Interviewer: The target is a phosphopantetheine-binding protein from Streptomyces: MTFDELKNLLVSLGLDPAEITPESTREEAGLDSLLLTELALVLRKERGIPVPEEELYAAPTVAAIEGLVARYAAVA

The starting antibody Fv, numbered sequentially along each chain, is: VH: EVQLVQSGAEVKKPGSSVKVSCKASGGNFTRSSFSWVRQAPGQGLEWMGVIWTLSGGTNYAQKFQGRVTITADESTSTAYMELSSLRSEDTAVYYCARPYDSDLSWLALAYWGQGTLVTVSS VL: NFMLTQPHSVSESPGKTVTISCTRSSGSIDGTGVQWYQQRPGSAPTTVIYDNDKFPSGVPDRFSGSIDSSSNSASLTISGLKTEDEADYYCQSYDISTSSKVFGGGTKLTVL

In silico complex, binder last:
Amino acid sequence: MTFDELKNLLVSLGLDPAEITPESTREEAGLDSLLLTELALVLRKERGIPVPEEELYAAPTVAAIEGLVARYAAVA
Amino acid sequence: EVQLVQSGAEVKKPGSSVKVSCKASGGNFTRSSFSWVRQAPGQGLEWMGVIWTLSGGTNYAQKFQGRVTITADESTSTAYMELSSLRSEDTAVYYCARPYDSDLSWLALAYWGQGTLVTVSS
Amino acid sequence: NFMLTQPHSVSESPGKTVTISCTRSSGSIDGTGVQWYQQRPGSAPTTVIYDNDKFPSGVPDRFSGSIDSSSNSASLTISGLKTEDEADYYCQSYDISTSSKVFGGGTKLTVL
């Protein structure tokens, strides 16, 4: 999944595209616990990419989230 | 059922390092995380850090940054915690713990090892 | 980051009810859920409550958990107290900003 694909997914979850850059923190992008749970569910159920919720919380930036998605996609 | 079996007690000198092992059986090691929690004599529980076994990602409590290294070996289903530059204050029982395999709670430490006493004395 | 404050000790008679509090110093107690662990002397902790008010299979239903947003606290309640409930009890929350698990200081429960 590319950064642009991840950004589109985050926008579809209700996030503001202006706040989503590779350097954005979770807080800057507006990713709270509810949205991270929803992201994890969409990744697992719709994309077959089983990224753990707690690890998504530990990712400091949107670029780090993209890196996690790539690592877990390689085993899906 | 998930079981976590830790290495035996150790006696260490100040300035040295210790590496404690945590062998898992049952459950899904690859899709799990392993936390390390310590408890000094007569004291409470203190979270040290976590590893996610699939990604190899780690996160450490600020207090232990630079001294703790948590690793995992998928081929032996074993997690490790190494603590360097030991001091007397590091005397504690060290536990490994992991969450449930399900999404019931991603923050709960459901399964705990028996603990490993590390004594730091001159 | 924040602290979780528990009473150092509580005591109560068999058959009675005890409540152990866990107060969070900053940020909402209701953000990521509260876990409760029981630790008997010489043993590893075991989970008795997760996610505020849920409990694992095998935990007696006389154990219950709750949160109170107005006092920013969680509570573990044990009814029908038994001598085997004598243990240390720890609450645990999660610090989103540091991605760290935070434990309360622990409460020693004595059953007289």

Designer: Every structure and outcome here is a computed prediction rather than a laboratory measurement.

Interviewer: Heavy-chain Trp52 rests against target Pro52, Glu54, Glu55 and Ala58. What would you anticipate from W52Y?

Designer: A large decline in predicted binding, with no reliable pose. In this setting, the interface may depend on tryptophan's broad ring.

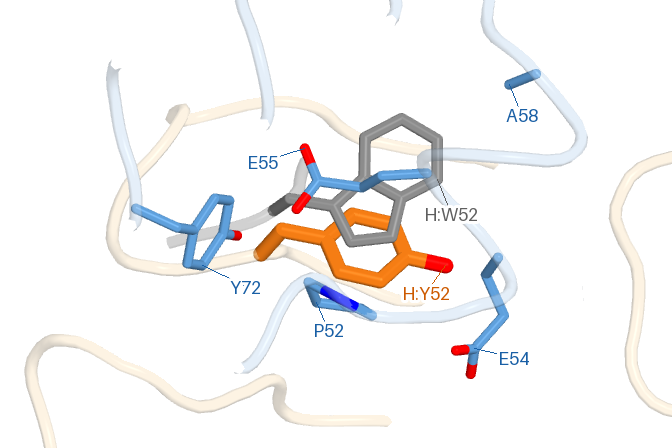
Heavy-chain W52Y, with the old side chain gray, the new one orange, and target Pro52, Glu54, Glu55, Ala58 and Tyr72 blue. Dashes in these pictures mark polar contacts in a single prediction; only those that persist from model to model count as bonds in the text.

Interviewer: Heavy-chain Trp106 lies against target Glu53, Glu54 and Tyr57. What happens with W106F?

Designer: Predicted binding decreases, and the antibody's placement becomes uncertain. The smaller ring may cover that patch less well as the loops stand.

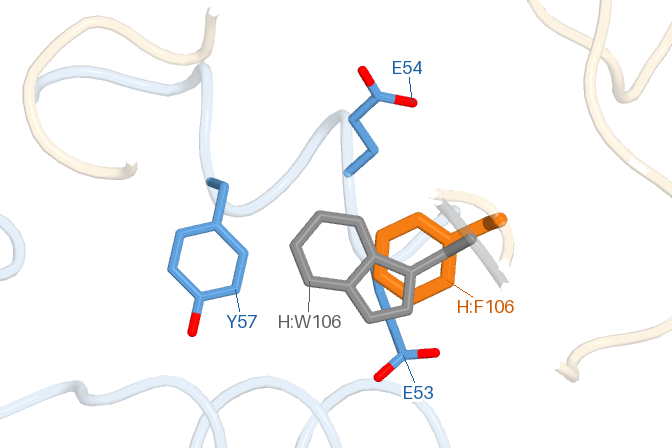
Heavy-chain W106F beside target Glu53, Glu54 and Tyr57.

Interviewer: Light-chain Lys101 forms a salt bridge with target Glu54. With K101L, is binding increased, decreased or unchanged?

Designer: Greatly decreased, in the prediction. No dependable pose emerges, probably because leucine cannot offset the glutamate's negative charge.

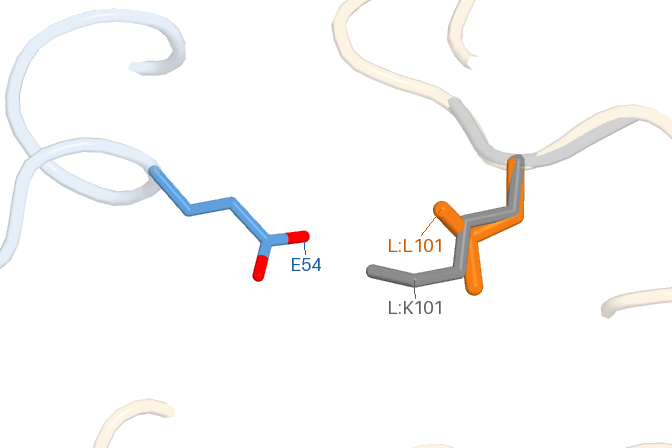
Light-chain K101L beside target Glu54.

Interviewer: Heavy-chain Gly57 just grazes target Glu55. Briefly, G57L and binding?

Designer: It is predicted to impair binding severely, leaving no settled pose. Leucine may be too bulky, or the loop may need glycine's backbone freedom.

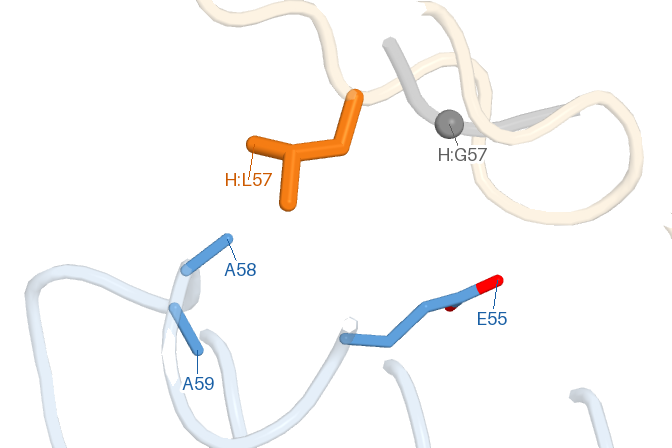
Heavy-chain G57L near target Glu55, Ala58 and Ala59.

Interviewer: Heavy-chain Ser33 makes no consistent target contact. True or false: S33Y would cost some binding.

Designer: True, much of the predicted binding is lost. There is no trustworthy pose to explain why, though a large ring might crowd neighbouring interface residues.

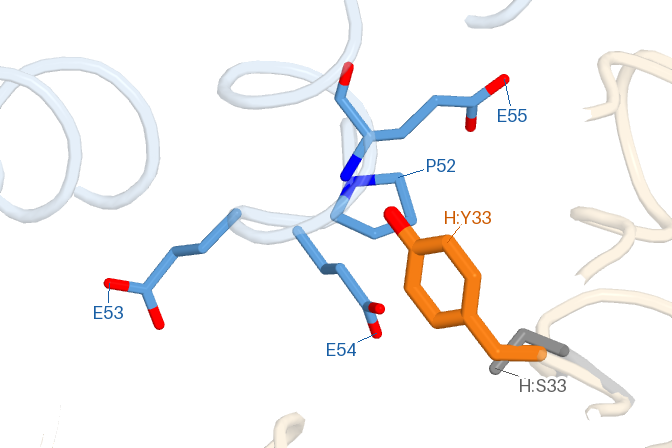
Heavy-chain S33Y near target Pro52, Glu53, Glu54 and Glu55.

Interviewer: Assume W106K/S99W is introduced. Heavy-chain Trp106 touches target Glu53, Glu54 and Tyr57, while light-chain Ser99 touches target Ala58 and hydrogen-bonds to the Tyr57 backbone. Is binding predicted to drop?

Designer: Yes, steeply, with no clear docking arrangement. Losing an aromatic ring or crowding the serine's site could be responsible, but the effects cannot be separated.

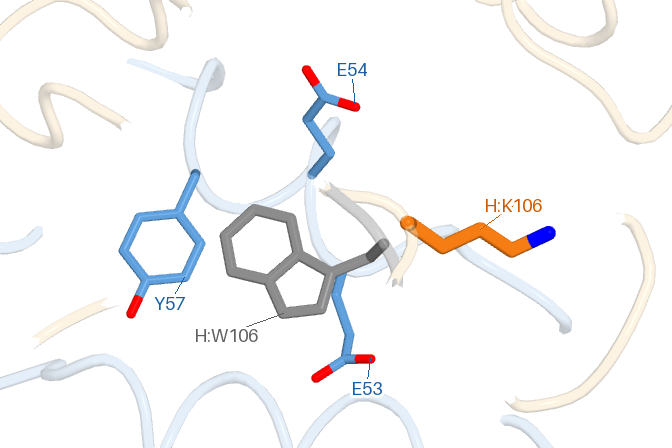
Heavy-chain W106K beside target Glu53, Glu54 and Tyr57.

Interviewer: Heavy-chain Leu104, in CDR-H3, has no lasting contact with the target. What would you expect from L104P?

Designer: A large improvement in predicted binding, so this variant replaces the starting design as the baseline. Pro104 meets target Arg44 and forms a backbone-to-backbone hydrogen bond with Glu53. Heavy-chain Ser105 now touches target Glu53 and makes a similar bond with Glu54, while heavy-chain Trp106 leaves target Glu53 and Tyr57 for Pro52. Proline restricts backbone rotation, so it plausibly holds the loop in a shape suited to this pairing.

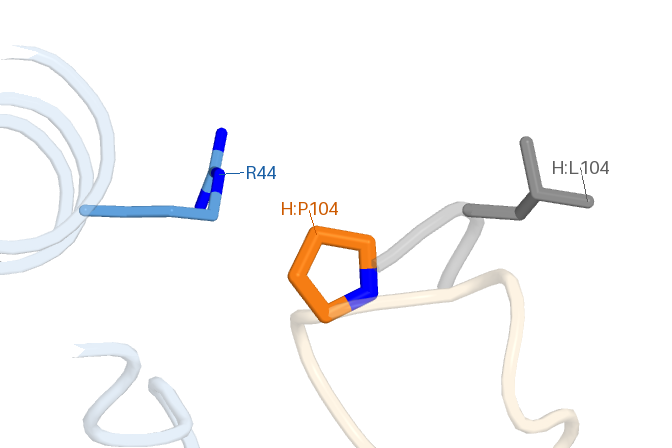
Heavy-chain L104P beside target Arg44.

Interviewer: Heavy-chain Leu54, in CDR-H2, nestles against target Tyr72 and Val75. What happens with L54F?

Designer: Computed binding falls sharply, and no convincing pose remains. A rigid ring may fit this helical surface less well than leucine's compact branch.

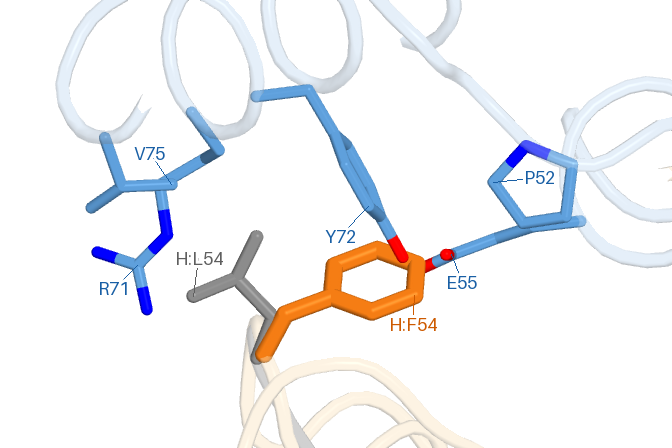
Heavy-chain L54F near target Arg71, Tyr72 and Val75.

Interviewer: Light-chain Thr32, in CDR-L1, touches target Tyr57. How would you classify T32H?

Designer: Predicted binding is decreased. Histidine still touches Tyr57, and some contacts appear elsewhere, but heavy-chain Ser105 loses its hold on target Glu53 and Glu54, and heavy-chain Trp106 shifts from target Pro52 back to Glu53. The larger residue seems to disturb the CDR-H3 arrangement.

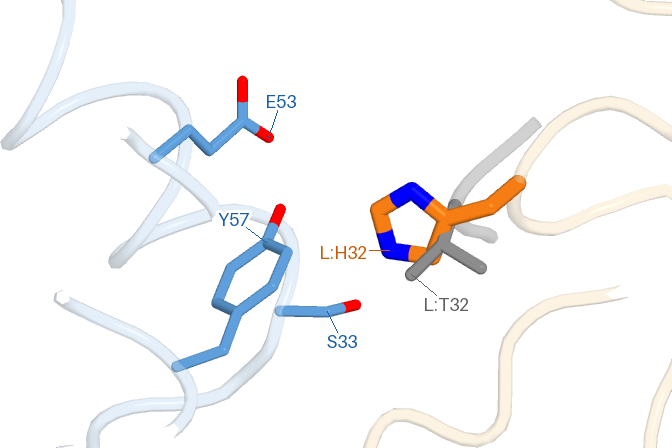
Light-chain T32H near target Ser33, Glu53 and Tyr57.

Interviewer: Light-chain Tyr94, in CDR-L3, also leans on target Tyr57. In short, what does Y94W do?

Designer: It impairs modelled binding. Tryptophan reaches both target Glu54 and Tyr57, yet heavy-chain Ser105 and Trp106 lose the same contacts as in the previous step. Extra packing apparently fails to repay the lost backbone pairing.

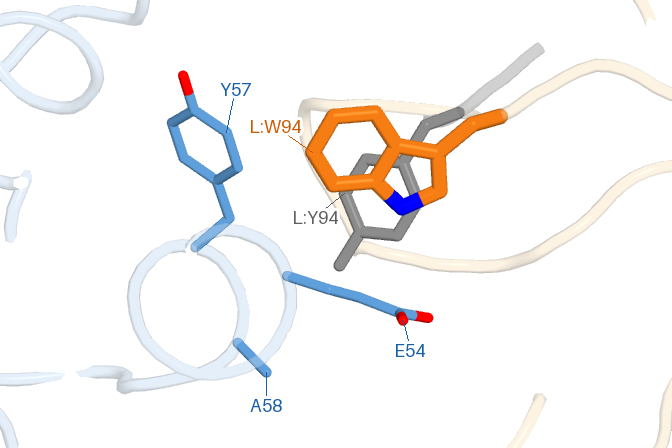
Light-chain Y94W beside target Glu54, Tyr57 and Ala58.

Interviewer: Back to heavy-chain Leu54, against target Tyr72 and Val75. True or false: L54W would cost binding.

Designer: True, the predicted loss is large, and the pose is unresolved. As with phenylalanine, the site appears to need leucine's shape more than added hydrophobic surface.

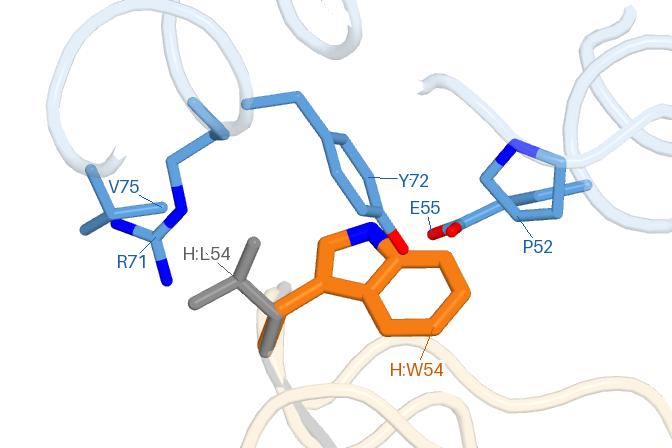
Heavy-chain L54W near target Arg71, Tyr72 and Val75.

Interviewer: Suppose heavy-chain R31G/L54Q is introduced. Arg31 only brushes target Val75, while Leu54 contacts both that valine and Tyr72. Is binding predicted to drop?

Designer: Yes, by a wide margin, with no reliable placement. Polar glutamine may suit the hydrophobic patch poorly, and glycine may loosen CDR-H1, but neither substitution can be singled out.

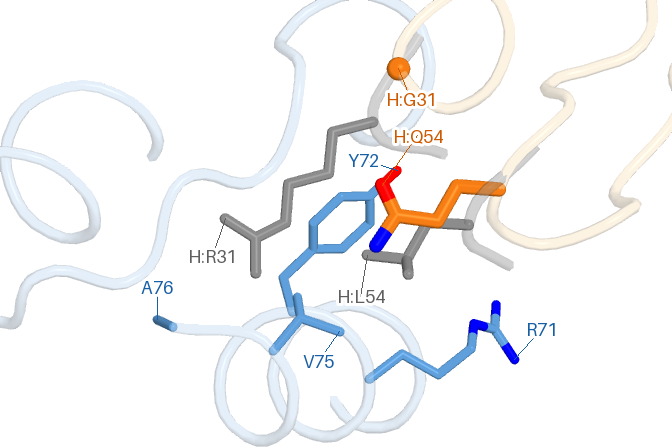
Heavy-chain R31G/L54Q near target Arg71, Tyr72, Val75 and Ala76.

Interviewer: Heavy-chain Ser55 hydrogen-bonds to target Glu55 and, through its backbone, to Arg71. What do you anticipate from S55Q?

Designer: A large decline in expected binding, without a well-defined pose. Glutamine can also form hydrogen bonds, but is probably too long to reproduce serine's geometry.

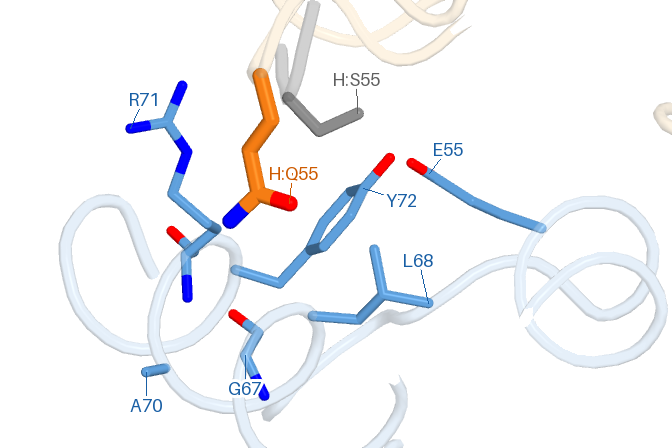
Heavy-chain S55Q near target Glu55, Leu68, Arg71 and Tyr72.

Interviewer: Heavy-chain Arg31 has that glancing contact with target Val75. What happens with R31I?

Designer: Predicted binding increases, and R31I joins L104P in the baseline. Isoleucine sits against Val75, likely giving it a better hydrophobic partner than the flexible, charged arginine.

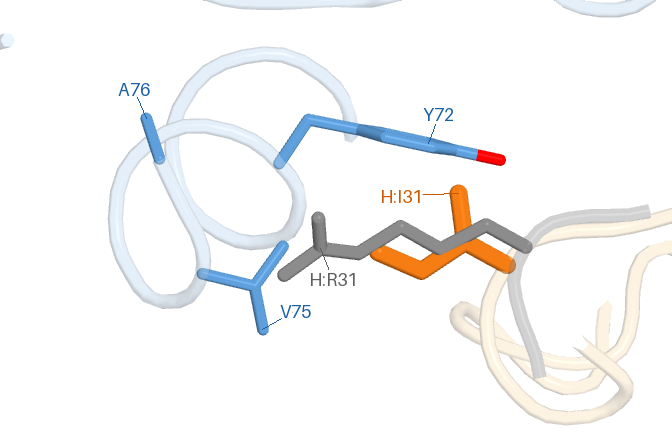
Heavy-chain R31I beside target Tyr72, Val75 and Ala76.

Interviewer: In this baseline, heavy-chain Ser55 still hydrogen-bonds to target Glu55. Does S55E leave binding increased, decreased or unchanged?

Designer: Decreased, as modelled. The antibody adopts a different pose, with the new glutamate touching target Asp32 and Ser33 and hydrogen-bonding to the latter's side chain and backbone. Its length and repulsion from target Glu55 probably disfavour the original placement.

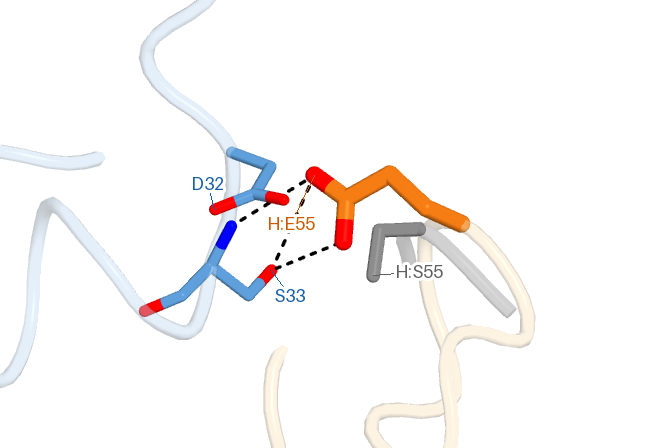
Heavy-chain S55E beside target Asp32 and Ser33.

Interviewer: Light-chain Ile96 contacts target Ser33 and Tyr57. Briefly, I96R and binding?

Designer: It weakens predicted binding. Arginine keeps both contacts and adds a hydrogen bond to Tyr57, so the contacts alone do not explain the decline.

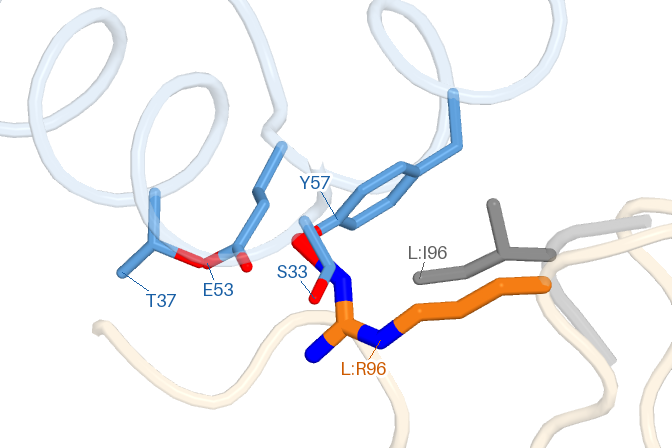
Light-chain I96R near target Ser33, Thr37, Glu53 and Tyr57.

Interviewer: Heavy-chain Trp52 now hydrogen-bonds to target Glu54 and lies against Glu54, Glu55 and Ala58, while heavy-chain Trp106 touches target Pro52. True or false: W52Y/W106F would cost binding.

Designer: False, it gains predicted binding and becomes the baseline. Tyr52 keeps the hydrogen bond and both glutamate contacts but gives up Ala58, and Phe106 stays on Pro52. Heavy-chain Leu54 also gains a hydrogen bond from its backbone to target Arg71.

Each substitution alone is unfavourable in the starting design. The smaller rings may suit the interface as rearranged by L104P, or they may work only together; these variants cannot distinguish the two explanations.

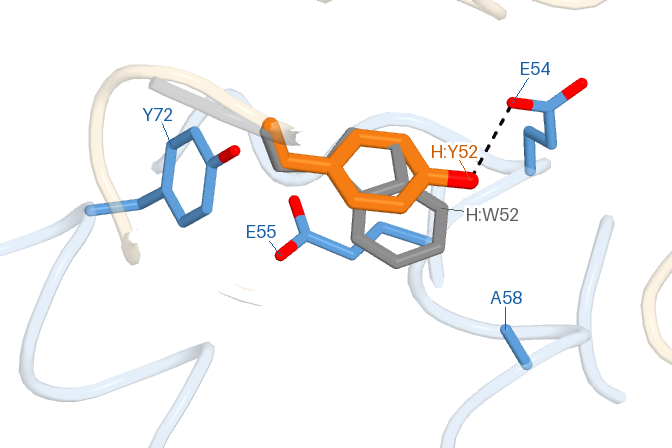
Heavy-chain W52Y beside target Glu54, Glu55, Ala58 and Tyr72.

Interviewer: Which design is best overall?

Designer: The one carrying heavy-chain R31I/W52Y/L104P/W106F. It has a confidently modelled interface and is predicted to bind far better than the start.

Its sequence is: VH: EVQLVQSGAEVKKPGSSVKVSCKASGGNFTISSFSWVRQAPGQGLEWMGVIYTLSGGTNYAQKFQGRVTITADESTSTAYMELSSLRSEDTAVYYCARPYDSDPSFLALAYWGQGTLVTVSS VL: NFMLTQPHSVSESPGKTVTISCTRSSGSIDGTGVQWYQQRPGSAPTTVIYDNDKFPSGVPDRFSGSIDSSSNSASLTISGLKTEDEADYYCQSYDISTSSKVFGGGTKLTVL

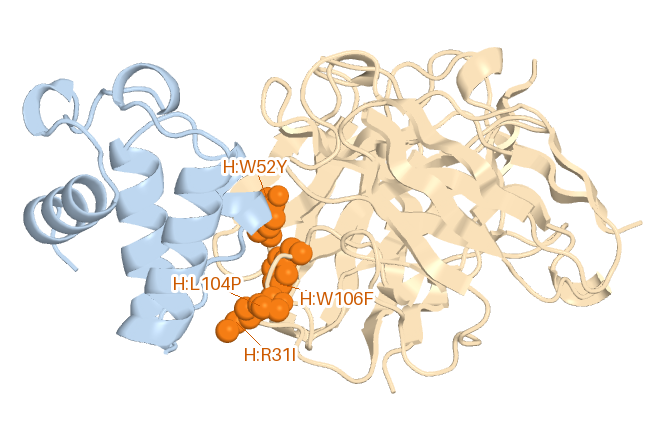
The whole final complex, with the target pale blue, the binder pale orange and the side chains that differ from the start as orange spheres.

Interviewer: What does this target want from a binder?

Designer: The predictions favour a hold centred on target Glu54: a positive charge from light-chain Lys101, a hydrogen-bonding aromatic at heavy-chain 52, and backbone pairing with heavy-chain Ser105, apparently supported by the proline before it. An aromatic at heavy-chain 106 covers target Pro52. Heavy-chain Leu107 and light-chain Thr32, Tyr94 and Ile96 surround target Tyr57 with uncharged side chains.

Along the helix bearing target Tyr72 and Val75, they favour branched hydrophobic residues, heavy-chain Leu54 and Ile31. Nearby, the short heavy-chain Ser55 supplies a hydroxyl for target Glu55.

They disfavour removing the salt bridge, putting aromatics at heavy-chain 54, lengthening heavy-chain 55, placing arginine at light-chain 96, and adding bulk at heavy-chain 33 and 57 or light-chain 32 and 94. Ring size at heavy-chain 52 and 106 depends on context: tyrosine and phenylalanine are favoured as a pair, with heavy-chain Pro104 and Ile31 in place.